Student: What is the target?

Tutor: A GCN5-related N-acetyltransferase from Methanoplanus, possibly just one domain of it.

Student: Here is its sequence: METGIYRDSDFSGILSLDSQSGTDSYASAVYFRHAASIHADTFLVARDEERNIAGYCIGGIIPGNPEDGWILKIYVDCQRRHEGIGRRLLEETIGVLEDSGVKKICLTVSPANEPALLLYQRYGFTPEERIKDYFGEGEDRFLMVRNKSHPEV

And the starting design, a 67-residue minibinder: SRVKRLKEKIPVFVEILVTGDFSKLKGLSEEEKNVALSLYIMIKREGLEFTKENAAKALKEYLKENQ

Modelled complex:
Amino acid sequence: METGIYRDSDFSGILSLDSQSGTDSYASAVYFRHAASIHADTFLVARDEERNIAGYCIGGIIPGNPEDGWILKIYVDCQRRHEGIGRRLLEETIGVLEDSGVKKICLTVSPANEPALLLYQRYGFTPEERIKDYFGEGEDRFLMVRNKSHPEV
Amino acid sequence: SRVKRLKEKIPVFVEILVTGDFSKLKGLSEEEKNVALSLYIMIKREGLEFTKENAAKALKEYLKENQ
């Protein structure tokens, strides 16, 4: 399993993975093409030894406030979730963001997504707010924040 | 002690869990915010309602496991 920056050859595999969530394929294609341009340095992809796409994570840095970053989207192939791919993608994306000078990383997550809540908690994300109807009626999100730790003395 | 300080926060944790008003996390330490999330997960994992009784039980169990 290899993780690295998105390449255009990954596009079809990423779009195929995104179809697992039942999203509109045109809207997804638009999203990933724009993410590849806007978030080029923080768009990470996990590829297996056969070069199949196993997962991805899209980070972003806030324009005009480069110490603030986001995990915009993270997804792992539903058949591969027991392999620690999500953890590796999250770790590496946090690393790239913080190496770029980010000191605060935000994400949103469904209050119903217990596995993701536990993962983010393990990586230092704490809840800041519950945003009602963030993605529409009934689509609440927890806003979670990770602050970069100072070196210990 | 840490346990004593967390026990003093029981009313705040119960309020957050029962009302669902996470704006009350403002002013809590990162540790206290993590406790609130852990209690939320404990109650949800067991399929329990977010009541004062279940919040208090979850905190009691959390403190036993995280001394």
């Amino acid at each position: 399993m290899e993780t690295g920056i998105y390449r255009d050859s990954d596009f079809s595999g990423i779009l195929s993975l995104d179809s697992q969530s039942g999203t509109d394929s045109y809207a997804s294609a638009v999203y990933f093409r724009h993410a590849a341009s806007i978030h080029a340095d923080t768009f990470l992809v996990a590829r297996d030894e056969e070069r199949n796409i196993a997962g991805y994570c899209i980070g972003g840095i806030i324009p005009g406030n480069p110490e603030d970053g986001w995990i915009l989207k993270i997804y792992v192939d539903c058949q591969r979730r027991h392999e620690g791919i999500g953890r590796r993608l999250l770790e590496e994306t946090i690393g790239v963001l913080e190496d770029s000078g980010v000191k605060k990383i935000c994400l949103t997550v469904s209050p119903a997504n217990e596995p993701a809540l536990l993962l983010y908690q393990r990586y230092g994300f704490t809840p800041e707010e519950r945003i009602k109807d963030y993605f529409g009626e009934g689509e609440d999100r927890f806003l979670m924040v990770r602050n970069k730790s100072h070196p210990e003395v | 002690s840490r346990v004593k300080r967390l026990k003093e926060k029981i009313p705040v944790f119960v309020e957050i869990l029962v009302t669902g008003d996470f704006s009350k996390l403002k002013g809590l330490s990162e540790e206290e915010k993590n406790v609130a999330l852990s209690l939320y997960i404990m109650i949800k994992r067991e399929g329990l309602e977010f009541t004062k009784e279940n919040a208090a039980k979850a905190l009691k169990e959390y403190l036993k496991e995280n001394q």

Where do they meet?

Tutor: The site spans the target's helix carrying E114, L117, L118 and Q121, strand residues T126 to R130, F142, M144 and N147, and loop residues including P111 and A112. The binder faces it with helices 2 and 3. Every structure and binding effect here is computed, not measured. Each step is compared with the parent, the best design so far.

Student: What happens with Y40F and R45V in the binder's helix 3?

Tutor: The prediction is about level, so the parent stays. Without the hydroxyl, F40 loses the hydrogen bond to the target's P111 backbone, but keeps packing on P111 and F142 and adds L117. V45 rests on E114, which R45 only grazed. Packing may offset the lost bond.

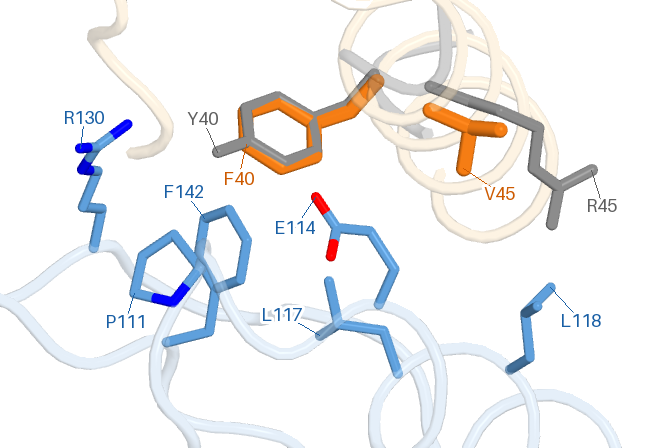
Y40F and R45V near the target's P111, E114, L117 and F142, with old side chains gray, new ones orange and target residues blue. In every panel, a dashed line is a polar contact in that particular model; a bond that most other predictions lack is treated as absent in the text.

Student: And K33E with L37M, in the same helix?

Tutor: That pair comes out far behind in the prediction, with no reliable placement. The binder's K33 formed a salt bridge with the target's E128, which glutamate would probably repel. L37 lay against Q121 and P127, where flexible methionine may fit less well.

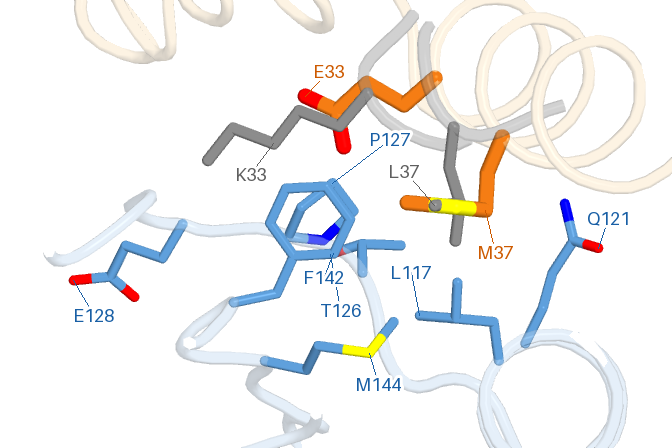
K33E and L37M beside the target's Q121, P127 and E128.

Student: How about N34G, L37M and R45N?

Tutor: They are expected to hurt badly, and the binder's position becomes uncertain. N34 made a backbone hydrogen bond with the target's Q121. Glycine could keep such a bond but tends to loosen helices, and the other edits may contribute.

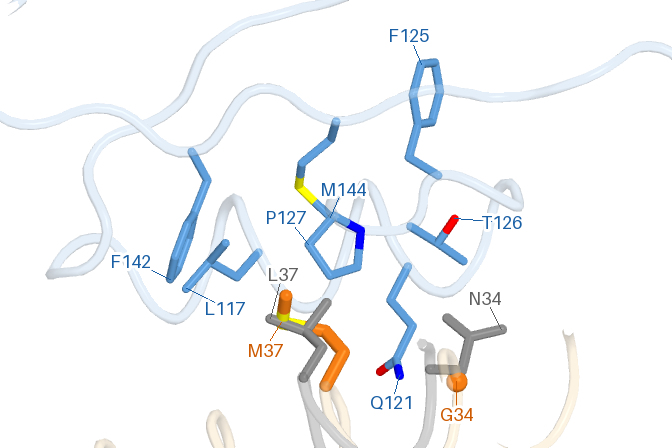
N34G and L37M near the target's Q121, T126 and P127.

Student: What do K44R and R45Q do?

Tutor: They come out ahead in the prediction and become part of the parent. On helix 3, K44 touched the target's A112. Arginine keeps that contact and reaches E114 to form a salt bridge, while Q45 also packs against E114. Better engagement of this acidic residue plausibly explains the gain.

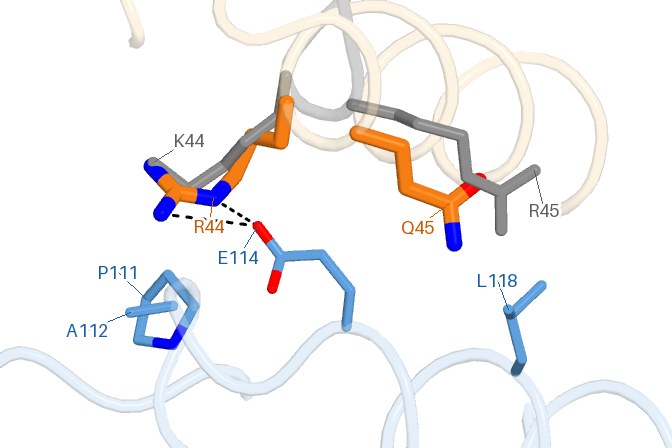
K44R and R45Q beside the target's A112 and E114.

Student: What about L37D and I41T?

Tutor: A large loss is predicted, with no dependable docking. The binder's L37 and I41 together covered the target's L117, L118 and P127. Burying a charge and a smaller, polar side chain against that greasy surface is probably costly.

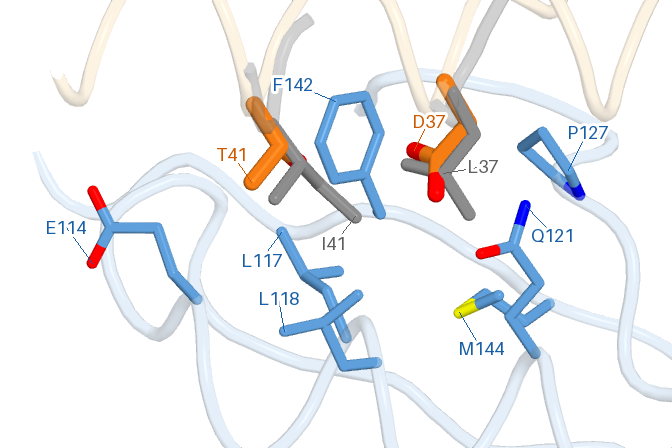
L37D and I41T, laid onto the parent's pose, near the target's L117, L118 and P127.

Student: And L37M with I41Y?

Tutor: This step also falls far behind in the prediction, without a trustworthy pose. I41 fitted against the target's E114, L117 and L118, where a tyrosine ring may be too bulky, though methionine could also be responsible.

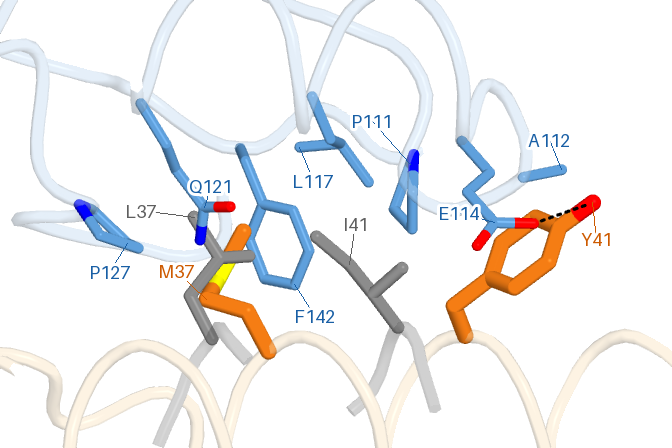
L37M and I41Y among the target's E114, L117, Q121 and P127.

Student: How do K33R and L37F fare?

Tutor: They are expected to hurt greatly. R33 loses the salt bridge to the target's E128 and only brushes P127. F37 keeps leucine's partners and adds M144, but the binder's N34 loses its backbone bond to Q121. The ring may push helix 3 out of place.

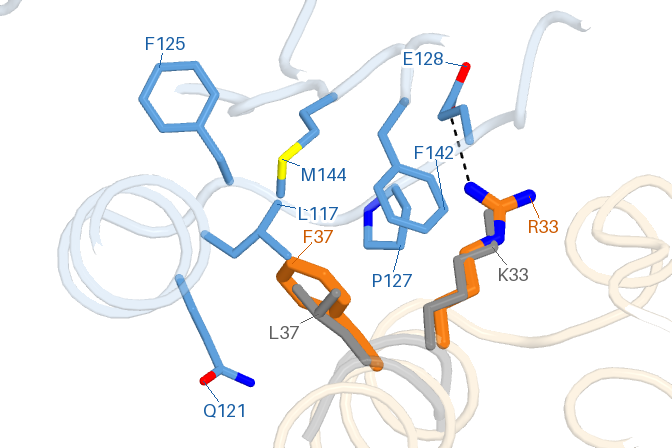
K33R and L37F near the target's Q121, P127, E128 and M144.

Student: Suppose L37F comes with L25K, in helix 2?

Tutor: The design comes out behind in the prediction. L25 lay on the target's P127 and E128, whereas lysine finds no lasting partner. F37 again reaches M144, and N34's backbone bond again disappears. The binder's F22 shifts from R130 toward P127, and its S23 gains a backbone bond with E128, apparently too little compensation.

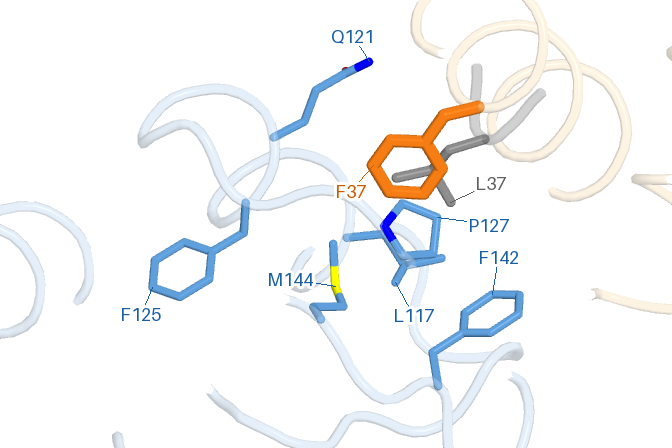
L37F facing the target's L117, Q121, P127 and M144.

Student: What about F22W in helix 2, with Q45R?

Tutor: These are expected to help, and both carry forward. W22 lies on the target's R130 and F142 as phenylalanine did, and its broader ring may cover them better. The restored R45 packs against the oppositely charged E114. Elsewhere, the binder's N34 gains T126 and L37 gains F142, while Y40 loses L117. Neither edit can take the credit alone.

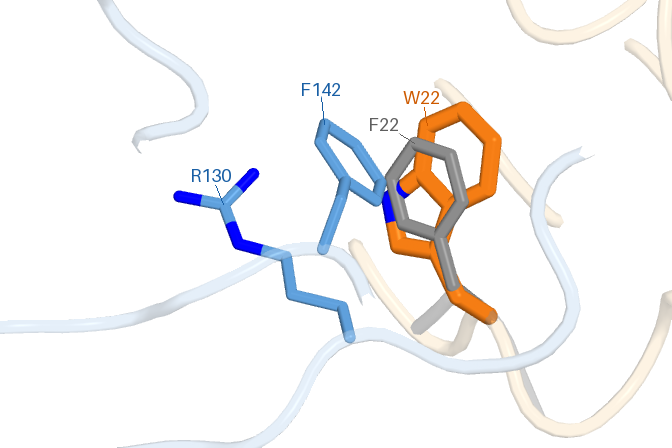
F22W against the target's R130 and F142.

Student: And L25A with E30P, in helix 3?

Tutor: The prediction hardly moves, and the parent stands. A25 largely gives up the target's P127 and E128, and P30 mostly withdraws from T126. The binder's W22 spreads onto P127 and E129 and K33 picks up T126, perhaps offsetting losses that include R44's salt bridge.

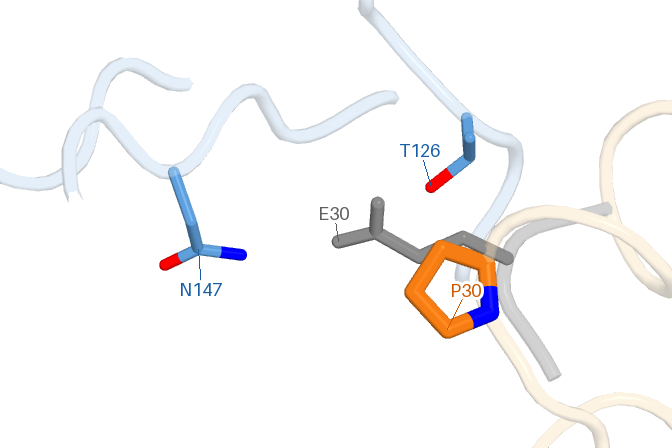
E30P near the target's T126 and N147.

Student: What comes of W22L, L37Y and R44M?

Tutor: The trio lands far behind in the prediction, with no clear binding arrangement. It removes the ring lying on the target's R130 and F142, puts a large ring and hydroxyl by L117 and P127, and deletes a charge paired with E114. Any of these could matter.

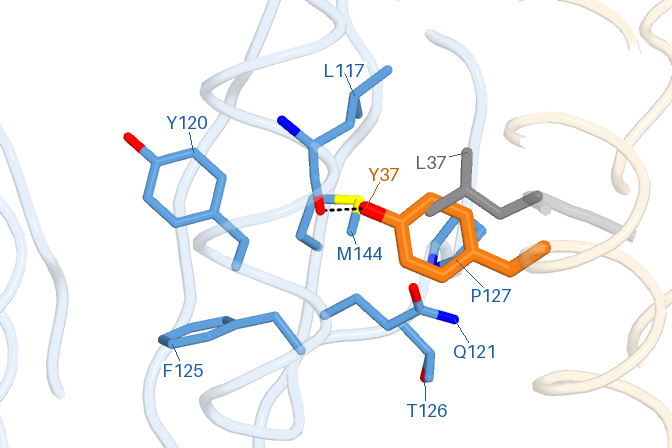
L37Y near the target's L117, Q121 and P127.

Student: Take K33R, I41G and R45N.

Tutor: Those are expected to hurt severely, and no convincing complex emerges. Glycine strips away the side chain covering the target's L117 and L118 and may weaken the helix. The other edits alter the binder's partners for E128 and E114.

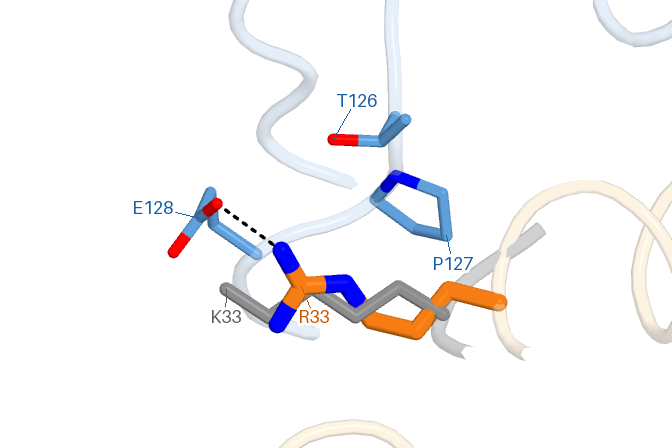
K33R beside the target's T126, P127 and E128.

Student: How about W22D with S38Y?

Tutor: The predicted setback is large, and the pose is unresolved. Aspartate cannot cover the target's R130 and F142 as a ring does, and it sits near acidic E128 and E129. On helix 3, tyrosine may crowd the spot where little S38 hydrogen-bonded to Q121.

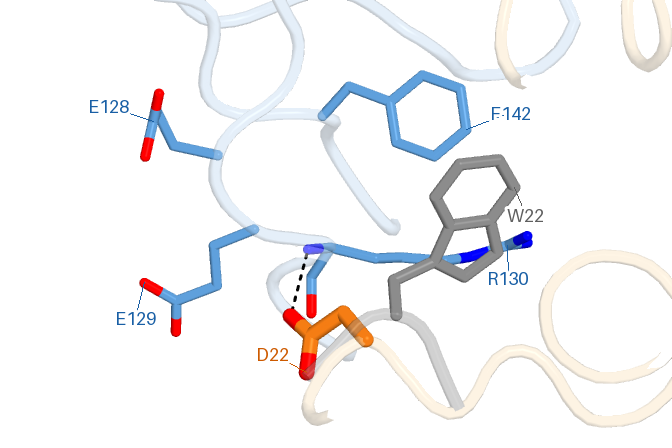
W22D near the target's E128, E129, R130 and F142.

Student: What happens with V12I, L25A and N34S?

Tutor: This set comes out ahead in the prediction and makes the new parent. Position 12, in helix 1, has no lasting target contact either way. S34 keeps asparagine's hydrogen bonds to the target's Q121 but leaves T126, which the binder's K33 takes up. A25 recedes and W22 again spreads onto P127 and E129. That spread also appeared in the level L25A and E30P step, so the contacts don't fully explain this gain.

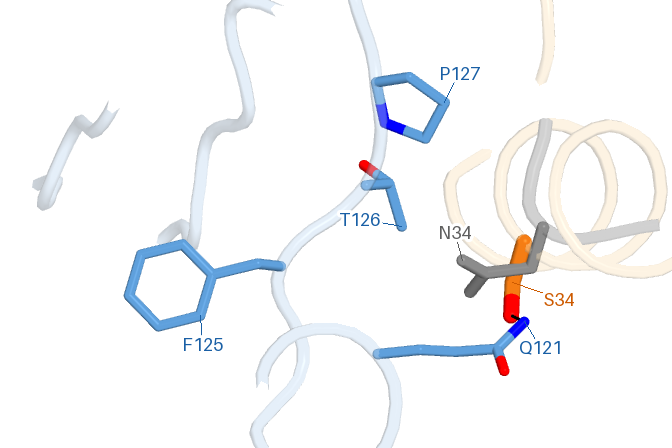
N34S beside the target's Q121 and T126.

Student: And S38E with R44Q?

Tutor: They are expected to hurt considerably. E38 loses serine's hydrogen bond and scarcely meets the target's Q121. Q44 trades contact with A112 for a hydrogen bond to the P111 backbone. Losing a positive charge and adding a negative one may also suit the nearby E114 poorly.

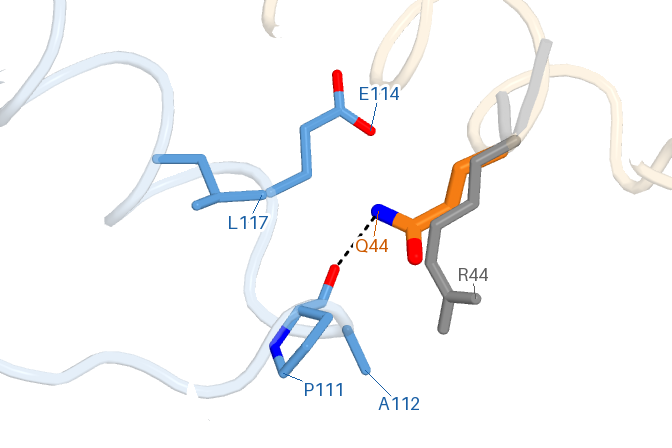
R44Q near the target's P111, A112 and E114.

Student: What about W22F and K26R, both in helix 2?

Tutor: The prediction puts them behind. F22 still meets the target's P127, E129 and F142 but loses R130, and R26 only skims E128, where lysine packed. This fits a preference for the larger ring without isolating it.

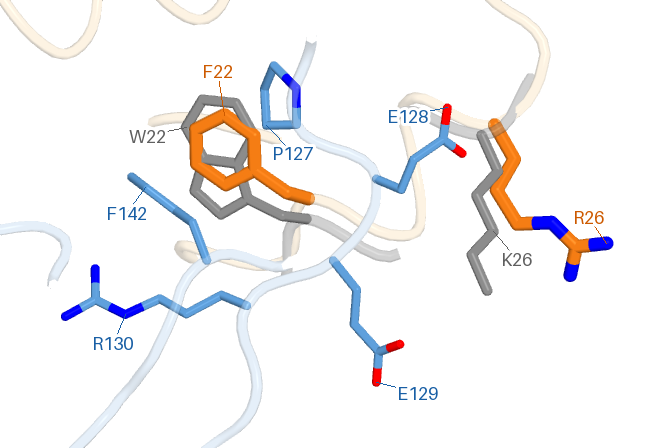
W22F and K26R near the target's E128, R130 and F142.

Student: And S23P in helix 2, with L37M?

Tutor: That comes out far behind in the prediction. P23, like serine, hardly reaches the target's E128 and E129, and M37 swaps Q121 for F142. The binder's I41 loses E114, while Y40 gains L117 and R44 regains its salt bridge. These shifts don't explain so large a drop, though proline may strain helix 2.

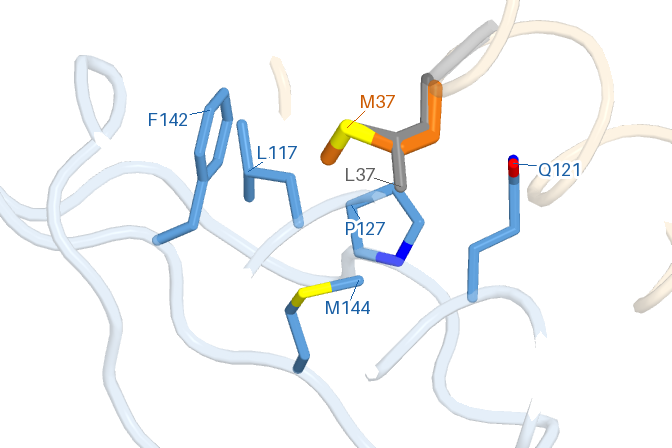
L37M among the target's L117, Q121, P127 and F142.

Student: Which design is best overall?

Tutor: The one carrying V12I, F22W, L25A, N34S and K44R, with R45 restored. It comes out far ahead of the start in the prediction, with a confidently modelled interface. Its sequence is: SRVKRLKEKIPIFVEILVTGDWSKAKGLSEEEKSVALSLYIMIRREGLEFTKENAAKALKEYLKENQ

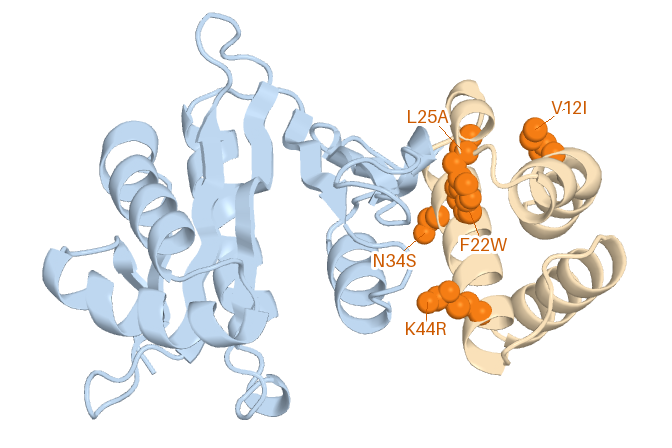
The whole final complex, with the target pale blue, the binder pale orange and side chains that differ from the start as orange spheres.

Student: So what does this target want from a binder?

Tutor: The predictions favor leucine at binder position 37 and isoleucine at 41, covering the target's L117, L118 and P127. They favor a broad ring, tryptophan, at 22, across P127, E129, R130 and F142, and an aromatic at 40 against P111 and F142.

Around that core, they favor small hydrogen-bonding serines at 34 and 38 for Q121, lysines at 26 and 33 for E128, and arginines at 44 and 45 near A112 and E114. In the best design, it is R45 that forms the salt bridge with E114. Position 25 can be as small as alanine, and 30 seems tolerant, although E30 hydrogen-bonds to N147.

They argue against replacing L37 or I41, putting bulk at 38, or placing acids at 22, 33 or 38. Every such variant falls behind, but each carries other edits too, so the recurring patterns are firmer than any single attribution.